Minibinder design against a FaeA-like protein from Yersinia intermedia

The binder covered a largely helical surface of a FaeA-like family protein from Yersinia intermedia, where exposed aromatic and aliphatic side chains lay between arginines and beside a polar loop. None of the binders was made or assayed, and all structures and outcomes here were computed.

Target sequence: MQKEAVKTARSERQVTQVYGVLSTLCAQRYGPDGEIPPQSAWPKTRDIADLCDISIYLSRQVLLTLVARCKVQVTPHSINNSLRWFIIENKGTVVQGE

Starting binder, 80 residues: NNLSLEEIREELKKLFEILEKYYPRATSEKAREAYNMLKQMYINVEKWFEAGTLDQEEAEDILEEFQKDVDEFVEEVENQ

Co-folded model of the target and the binder:
Amino acid sequence: MQKEAVKTARSERQVTQVYGVLSTLCAQRYGPDGEIPPQSAWPKTRDIADLCDISIYLSRQVLLTLVARCKVQVTPHSINNSLRWFIIENKGTVVQGE
Amino acid sequence: NNLSLEEIREELKKLFEILEKYYPRATSEKAREAYNMLKQMYINVEKWFEAGTLDQEEAEDILEEFQKDVDEFVEEVENQ
């Protein structure tokens, strides 16, 4: 039984899948000049869960792992009944000194 | 009507208490790994309730999943 690999951030294949799906959803939502859309238009946790065929719990856990890795940003509160997620575009090396 | 968020949280707590009740009888590696995963799931979900970031539909889906997984754990322990 591979529940641990499916349910945890330790499954790198699952993390890669979620990031790829979210990237695709985000690409559909950029404005004409590449502007990030309003947060109300950002993908929901359920959008990721459905497209990846995973549970809500696992979707949220993997998305939070990606937030911790600075690959994804999340709204601080739910918007229309879900946290909202959007990729973070790396523009260069980040040096924070922290 | 459907359970409230607080009722769902209480149901999850009851399921976690069942998990803890059966854990001492878990002797297989499969059962002990399942326990670790379910305990971590409960800890994470409780944090999300505390943060107030789960809506009703999300909480219902999580309860359904946790119920199924705890039932499977109990069955695994009973069939050792």
């Amino acid at each position: 039984m591979q529940k641990e690999a499916v349910k945890t951030a330790r499954s790198e294949r699952q993390v890669t899948q979620v990031y790829g799906v979210l990237s695709t959803l985000c690409a559909q939502r950029y404005g004409p000049d590449g502007e990030i859309p309003p947060q109300s238009a950002w993908p929901k946790t359920r959008d990721i869960a459905d497209l990846c065929d995973i549970s809500i719990y696992l979707s949220r856990q993997v998305l939070l792992t990606l937030v911790a890795r600075c690959k994804v940003q999340v709204t601080p509160h739910s918007i229309n009944n879900s946290l909202r997620w959007f990729i973070i575009e790396n523009k260069g090396t980040v040096v924070q000194g922290e | 009507n459907n359970l409230s968020l607080e009722e769902i949280r209480e149901e999850l707590k009851k399921l976690f208490e069942i998990l803890e009740k059966y854990y001492p009888r878990a002797t297989s590696e499969k059962a002990r790994e399942a326990y670790n995963m379910l305990k971590q799931m409960y800890i994470n979900v409780e944090k999300w309730f505390e943060a107030g970031t789960l809506d009703q539909e999300e909480a219902e889906d999580i309860l359904e999943e946790f119920q199924k997984d705890v039932d499977e754990f109990v069955e695994e322990v009973e069939n050792q």

At the start, the binder's second helix lay against target Tyr57, Arg60, Gln61 and Leu64. Its third helix faced target Arg46, Ser55 and Ile56, and the loop between these helices reached target Ser78, Asn81 and Leu83. A script chose the replacements, all in the binder. Each design was built on and compared with the parent, meaning the best design up to that point.

1. W48H with D55I ranked far lower than the starting binder. In the parent, Trp48 on the second helix lay against target Tyr57, Arg60 and Leu64, while Asp55 in the loop touched target Asn81. The new design had no reliable binding pose. Histidine offers much less nonpolar surface than tryptophan, and isoleucine puts a hydrocarbon beside a polar loop, so either could have been responsible.

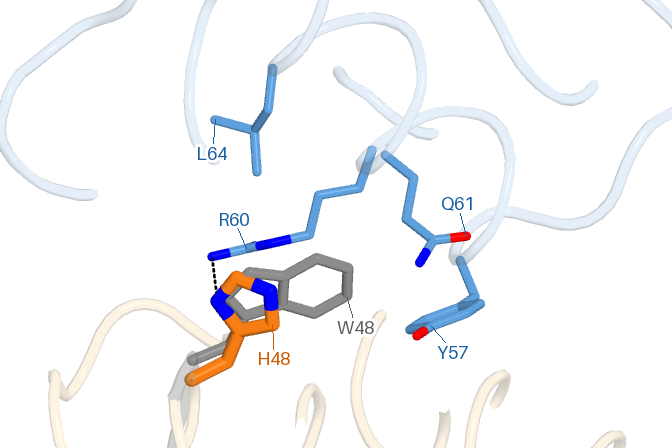
W48H beside target Tyr57, Arg60, Gln61 and Leu64, with the old side chain gray, the new one orange and the target's residues blue. Each close-up shows one of several predicted models, with close polar atoms joined by dashes; only those that persist from model to model count as bonds in the text.

2. N44K, E65A and D69S were predicted to be strongly deleterious. Binder Asn44 had hydrogen-bonded to target Tyr57 and Gln61, and Glu65 on the third helix to target Ser55; Asp69 had no lasting contact. The complex could no longer be modelled with confidence. Adding a lysine and removing acids plausibly made the binder a poorer match for an arginine-bearing surface.

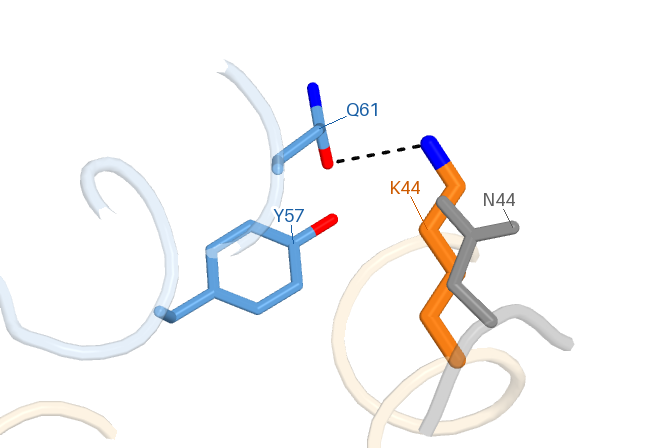
N44K with target Tyr57 and Gln61.

3. With A34M, N44D, E75R and E76V, predicted binding was improved. Only binder position 44 touched the target: aspartate kept the hydrogen bond to target Tyr57 and packed against it, but gave up the bond to Gln61. A short acid may suit this spot as an acceptor for the tyrosine hydroxyl, although the other replacements could have contributed indirectly. This design became the parent.

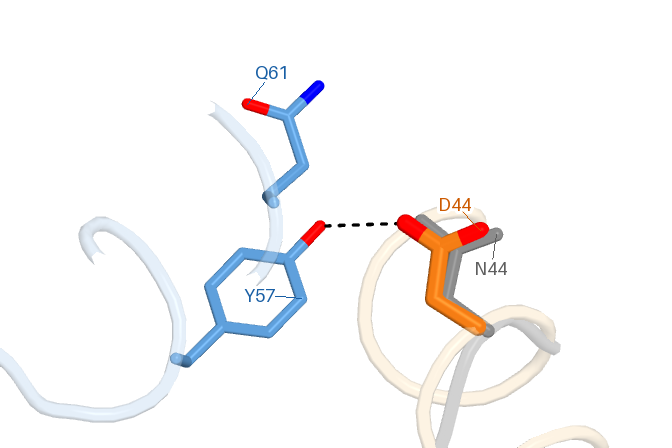
N44D with target Tyr57 and Gln61.

4. V45I, W48A, L54V and E58R together were far inferior by the score, and no dependable pose emerged. Binder Val45 and Trp48 had both covered target Tyr57, Leu54 had rested on target Arg60, and Glu58 had paired with that arginine while lying against target Ile56. Alanine removed the large ring, and arginine brought like charges together, both likely costs.

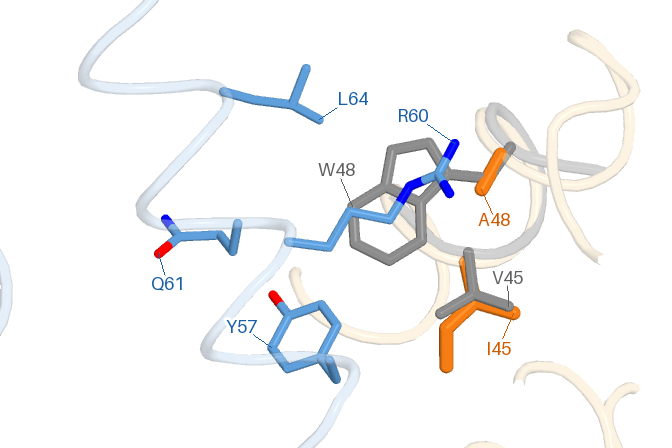
W48A and V45I laid onto the parent's pose, with target Tyr57, Arg60, Gln61 and Leu64.

5. The combination E33W, E57W and E58G was expected to reduce affinity greatly. Binder Glu33, on the second helix, had formed a salt bridge with target Lys7, while Glu57 and Glu58, on the third, had paired with target Arg46 and Arg60. The placement of the new binder was uncertain. Neither tryptophan nor glycine can supply the missing charge, and glycine also tends to loosen a helix.

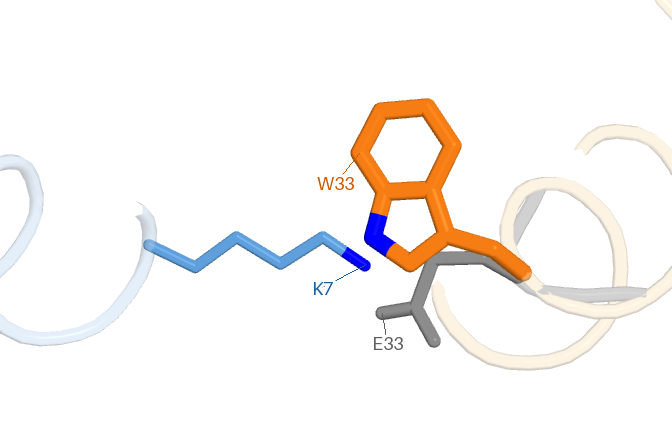
E33W laid onto the parent's pose, with target Lys7.

6. M37D with E65D ranked higher. Binder Met37, on the second helix, had made no regular contact, whereas aspartate there formed a salt bridge with target Lys7. Shortening Glu65 to aspartate left it only grazing target Ser55. The new charge pair was the likelier source of the gain, though the replacements were not separated. Both were carried forward in the new parent.

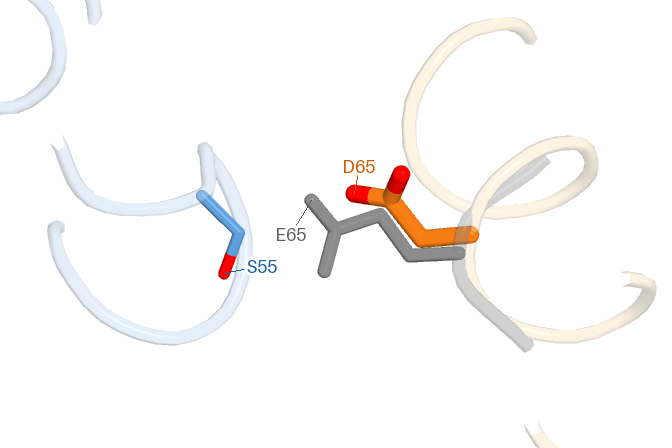
E65D with target Ser55.

7. Predicted binding was sharply reduced by Y23R, D44N and D55G, which left no trustworthy pose. In the parent, binder Asp55 hydrogen-bonded to target Ser78 and the backbone of Ser82, and lay against Asn81. Glycine has no side chain to do this and adds flexibility. It seemed the main suspect, since Tyr23 on the first helix lay outside the interface and D44N merely restored the starting residue beside target Tyr57.

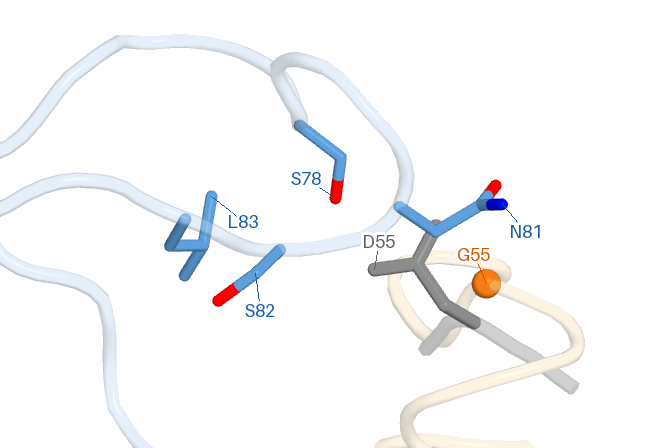
D55G with target Ser78, Asn81, Ser82 and Leu83.

8. E29D, D44E, D55E and E57F ranked much lower. The pose shifted, and binder Asp29 fell short of target Lys3, with which glutamate had paired. Glu44 hydrogen-bonded to target Tyr57 and Gln61, and Glu55 kept the bond to target Ser78 but lost that to Ser82. Phe57 lay against target Arg46 without a salt bridge, and the unchanged binder Asp61 lost its own bridge to that arginine. Packing on Arg46 was apparently no substitute for balancing its charge.

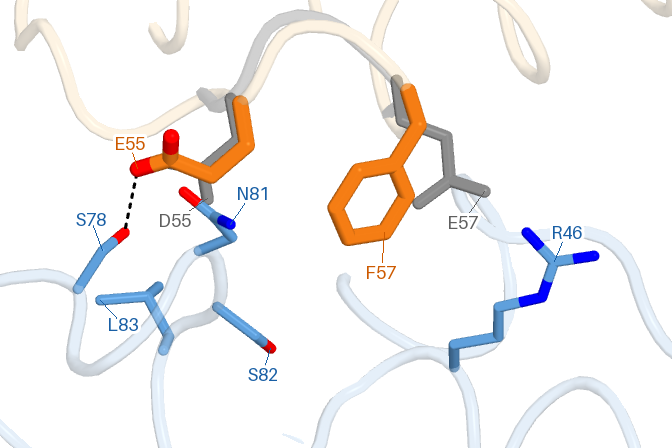
D55E and E57F with target Arg46, Ser78, Asn81, Ser82 and Leu83.

9. E29V, D44F, L54F and D55A were predicted to be highly deleterious, and the binder found no convincing position. The replaced acids had held target Lys3 (Glu29), Tyr57 (Asp44) and the Ser78 loop (Asp55), while Leu54 had only brushed target Arg60. None of the incoming nonpolar side chains could reproduce those salt bridges or hydrogen bonds.

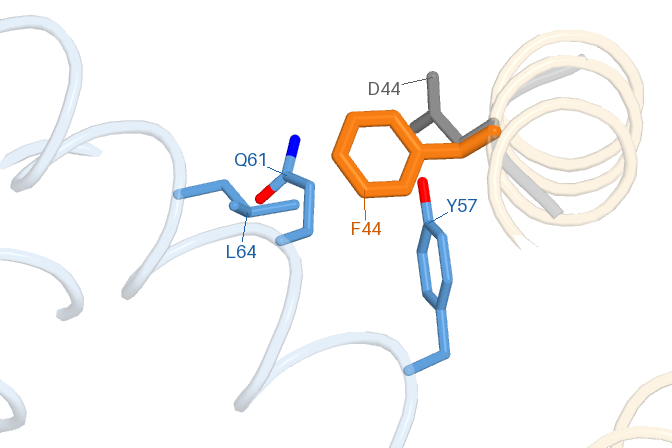
D44F laid onto the parent's pose, with target Tyr57, Gln61 and Leu64.

10. The pair D44P and D55E was markedly inferior by the score and gave no credible complex. Proline could not keep the hydrogen bond from binder Asp44 to target Tyr57, and it probably distorted the second helix. Glu55 had still reached target Ser78 in design 8, which pointed toward proline, although that design had also fared poorly.

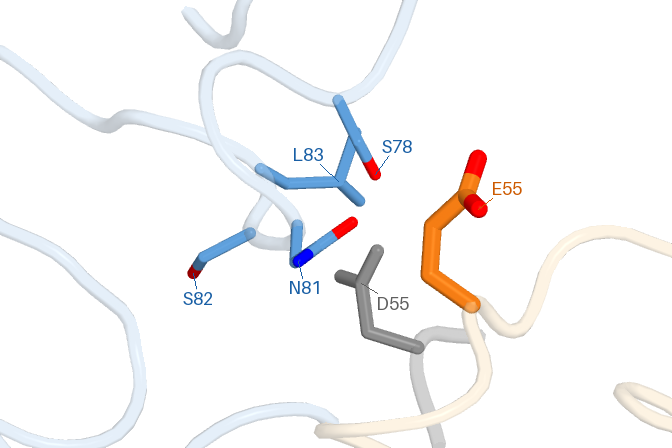
D55E with target Ser78, Asn81, Ser82 and Leu83.

11. L54F with E58Q was expected to reduce affinity substantially. Both binder positions had been next to target Arg60, Leu54 loosely and Glu58 through a salt bridge, and the new design could not be placed reliably. Glutamine keeps the shape of glutamate without its charge, which suggested that charge mattered here, but crowding by phenylalanine was also possible.

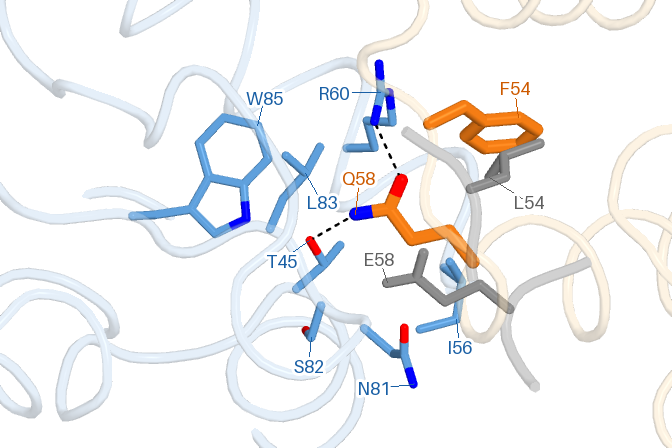
E58Q and L54F with target residues including Thr45, Ile56, Arg60 and Leu83.

12. For D44T, W48Y, L54I and D55L, predicted binding was greatly reduced, with no well-defined pose. Binder Trp48 had spanned target Tyr57, Arg60, Gln61 and Leu64, and tyrosine, though aromatic, may be too small to do so. Asp44 and Asp55, hydrogen-bond partners of target Tyr57 and Ser78, were removed too, and the peripheral Leu54 was reshaped, so the cause remained open.

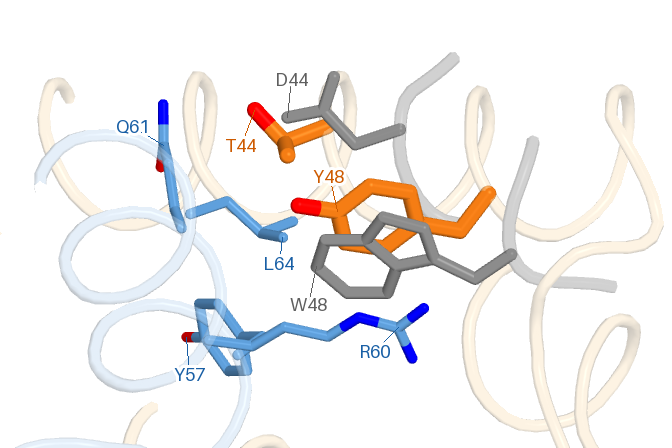
W48Y and D44T with target Tyr57, Arg60, Gln61 and Leu64.

13. E29L with E33K was predicted to be roughly neutral. Leucine gave up the salt bridge from binder Glu29 to target Lys3. Position 33 traded a faint contact with that lysine for an equally faint one with target Ala9. This end of the second helix seemed tolerant, perhaps because exposed charge pairs add little in water. The parent was retained.

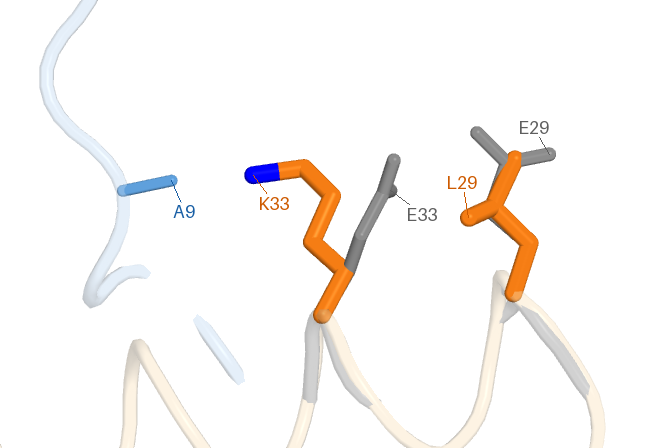
E33K and E29L near target Ala9, with the parent laid onto the new pose.

14. V45L with E58W ranked far below the parent, and its pose was unresolved. Binder Val45 had sat against target Tyr57, and Glu58 against target Ile56 and Arg60. Leucine is longer and branches differently from valine, but the bulky, uncharged tryptophan looked more disruptive because it also abolished the salt bridge to Arg60.

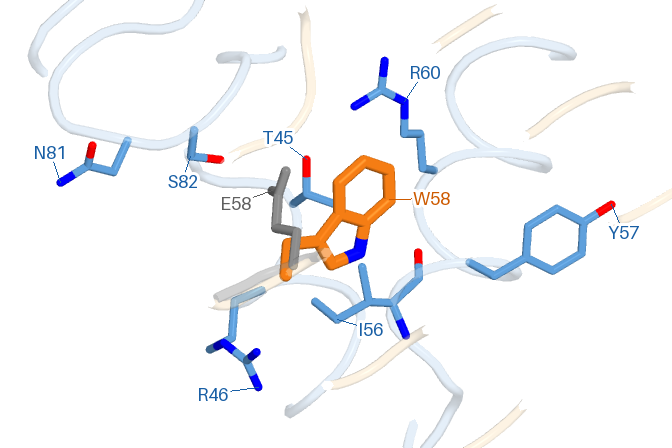
E58W laid onto the parent's pose, with target residues including Arg46, Ile56, Tyr57 and Arg60.

15. D37N, V45L and D55L were much inferior by the score. A pose survived, but binder Asn37 no longer paired with target Lys7, and Leu45 scarcely met target Tyr57. Leu55 lay against target Asn81 and Ser82 without aspartate's hydrogen bonds, and binder Asp61 slipped off target Ile56. Extra hydrocarbon apparently fitted neither the tyrosine site nor the polar loop.

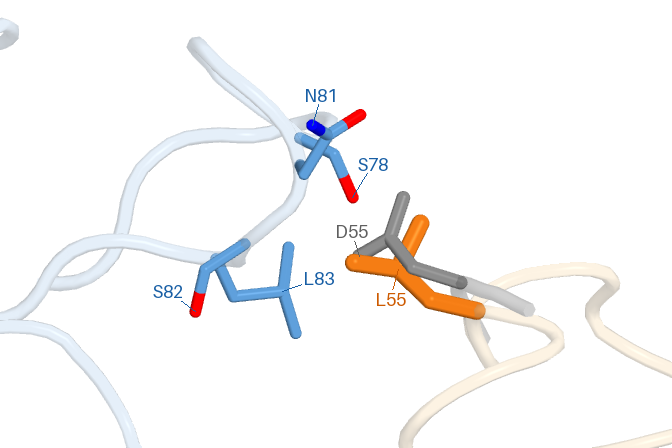
D55L with target Ser78, Asn81, Ser82 and Leu83.

16. Q40W, D55L and E58Q were expected to reduce affinity severely. Binder Gln40, on the second helix, had only skimmed target Tyr57, and without a reliable pose nothing showed that tryptophan could stack there. Losing the hydrogen bonds of Asp55 to the target loop along with the charge of Glu58 beside target Arg60 was a plausible explanation.

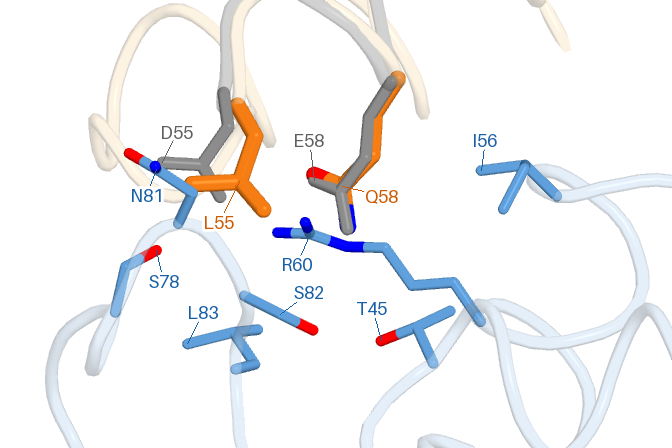
E58Q and D55L laid onto the parent's pose, with target residues including Ile56, Arg60, Ser78 and Asn81.

17. Q40K, M41R and E57D were predicted to be beneficial. Binder Lys40 lightly touched target Tyr57 and Gln61, and Arg41 packed against that tyrosine as methionine had. Asp57 kept the salt bridge to target Arg46 with less packing. Arginine can interact favorably with an aromatic ring, but the contacts did not clearly explain the gain. This design became the parent.

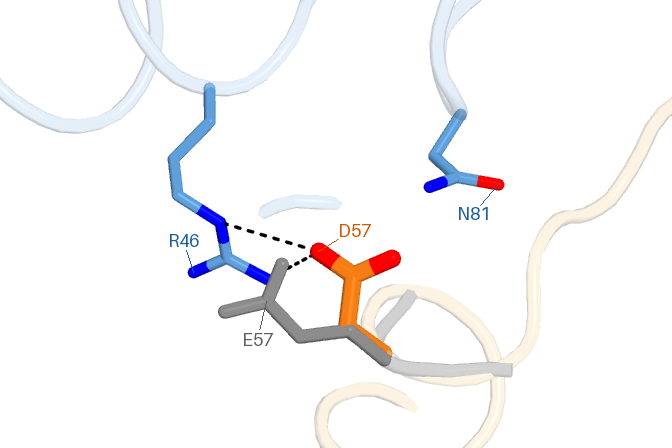
E57D with target Arg46 and Asn81.

18. With E29T, V45A and D61N, the design ranked much lower. Binder Thr29 lost target Lys3, and Ala45 no longer reached target Tyr57. Asn61, on the third helix, stayed against target Ile56 but lost the salt bridge to Arg46. New contacts of Leu54 with target Arg60, and of Glu58 with target Thr45 and Arg60, did not compensate. Given design 13, the losses at 45 and 61 probably mattered most.

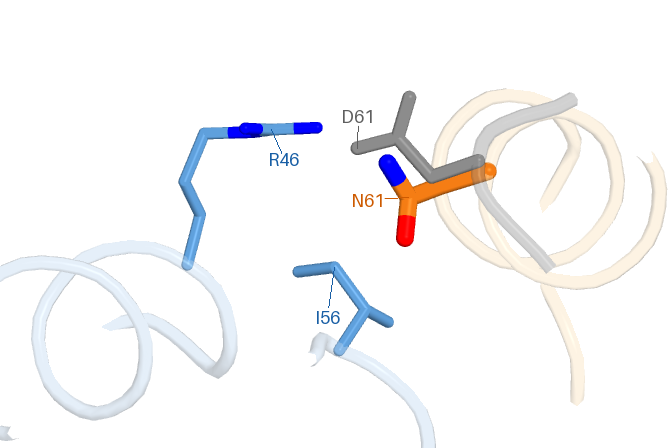
D61N with target Arg46 and Ile56.

19. L54W, D57W, E58W and D61W were predicted to be very deleterious, leaving no believable pose. Binder Asp57 and Asp61 had paired with target Arg46, Glu58 and Asp61 had lain against target Ile56, and Leu54 had just reached target Arg60. Clustered tryptophans erased the acidic face of the third helix and probably crowded it.

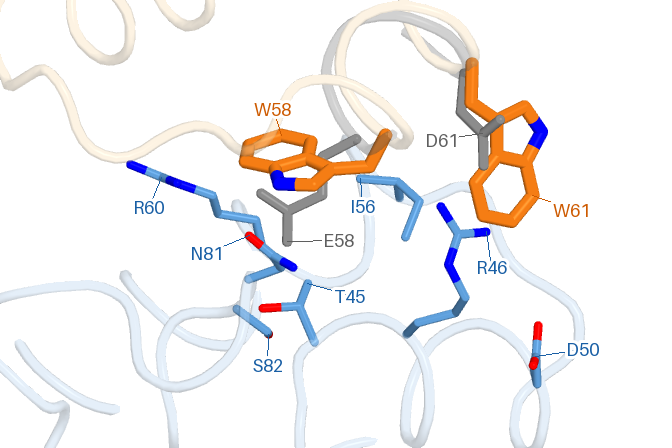
E58W and D61W laid onto the parent's pose, with target residues including Arg46, Asp50, Ile56 and Arg60.

Design 17 was the best overall, ranking far higher than the start with a confidently predicted interface. It carried A34M, M37D, Q40K, M41R, N44D, E57D, E65D, E75R and E76V.

Final binder: NNLSLEEIREELKKLFEILEKYYPRATSEKAREMYNDLKKRYIDVEKWFEAGTLDQDEAEDILEDFQKDVDEFVRVVENQ

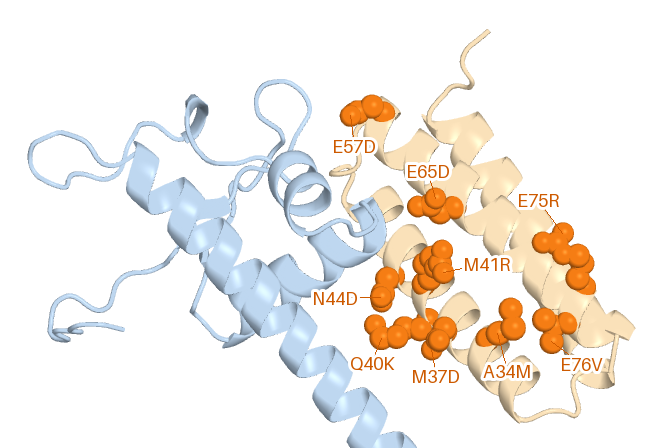
The final complex, with the target pale blue, the binder pale orange and side chains that differ from the start as orange spheres.

The predictions favored a close-fitting cover for target Tyr57, with acidic residues around it, although replacements always came in groups and individual roles were inferred. On the binder's second helix, this meant the large ring of Trp48 across target Tyr57, Arg60, Gln61 and Leu64, a compact Val45, a long side chain such as Arg41, and Asp44 as a hydrogen-bond acceptor. In the binder's loop, Thr53 hydrogen-bonded to target Arg60, and the short, polar Asp55 suited target Ser78 and Ser82. On the third helix, Asp57 and Asp61 supplied negative charge for target Arg46, while Glu58, Asp61 and Ile62 covered target Ile56.

Pairings with target Lys3 and Lys7 seemed more adjustable; in the final model, binder Glu33 rather than Asp37 held Lys7. The predictions disfavored designs that shrank Trp48, resized Val45, put proline in the second helix, replaced Asp55, or exchanged the acids at 57, 58 and 61 for neutral, bulky or positive residues. Glu58 appeared worth keeping even though its salt bridge to target Arg60 was absent from the final model.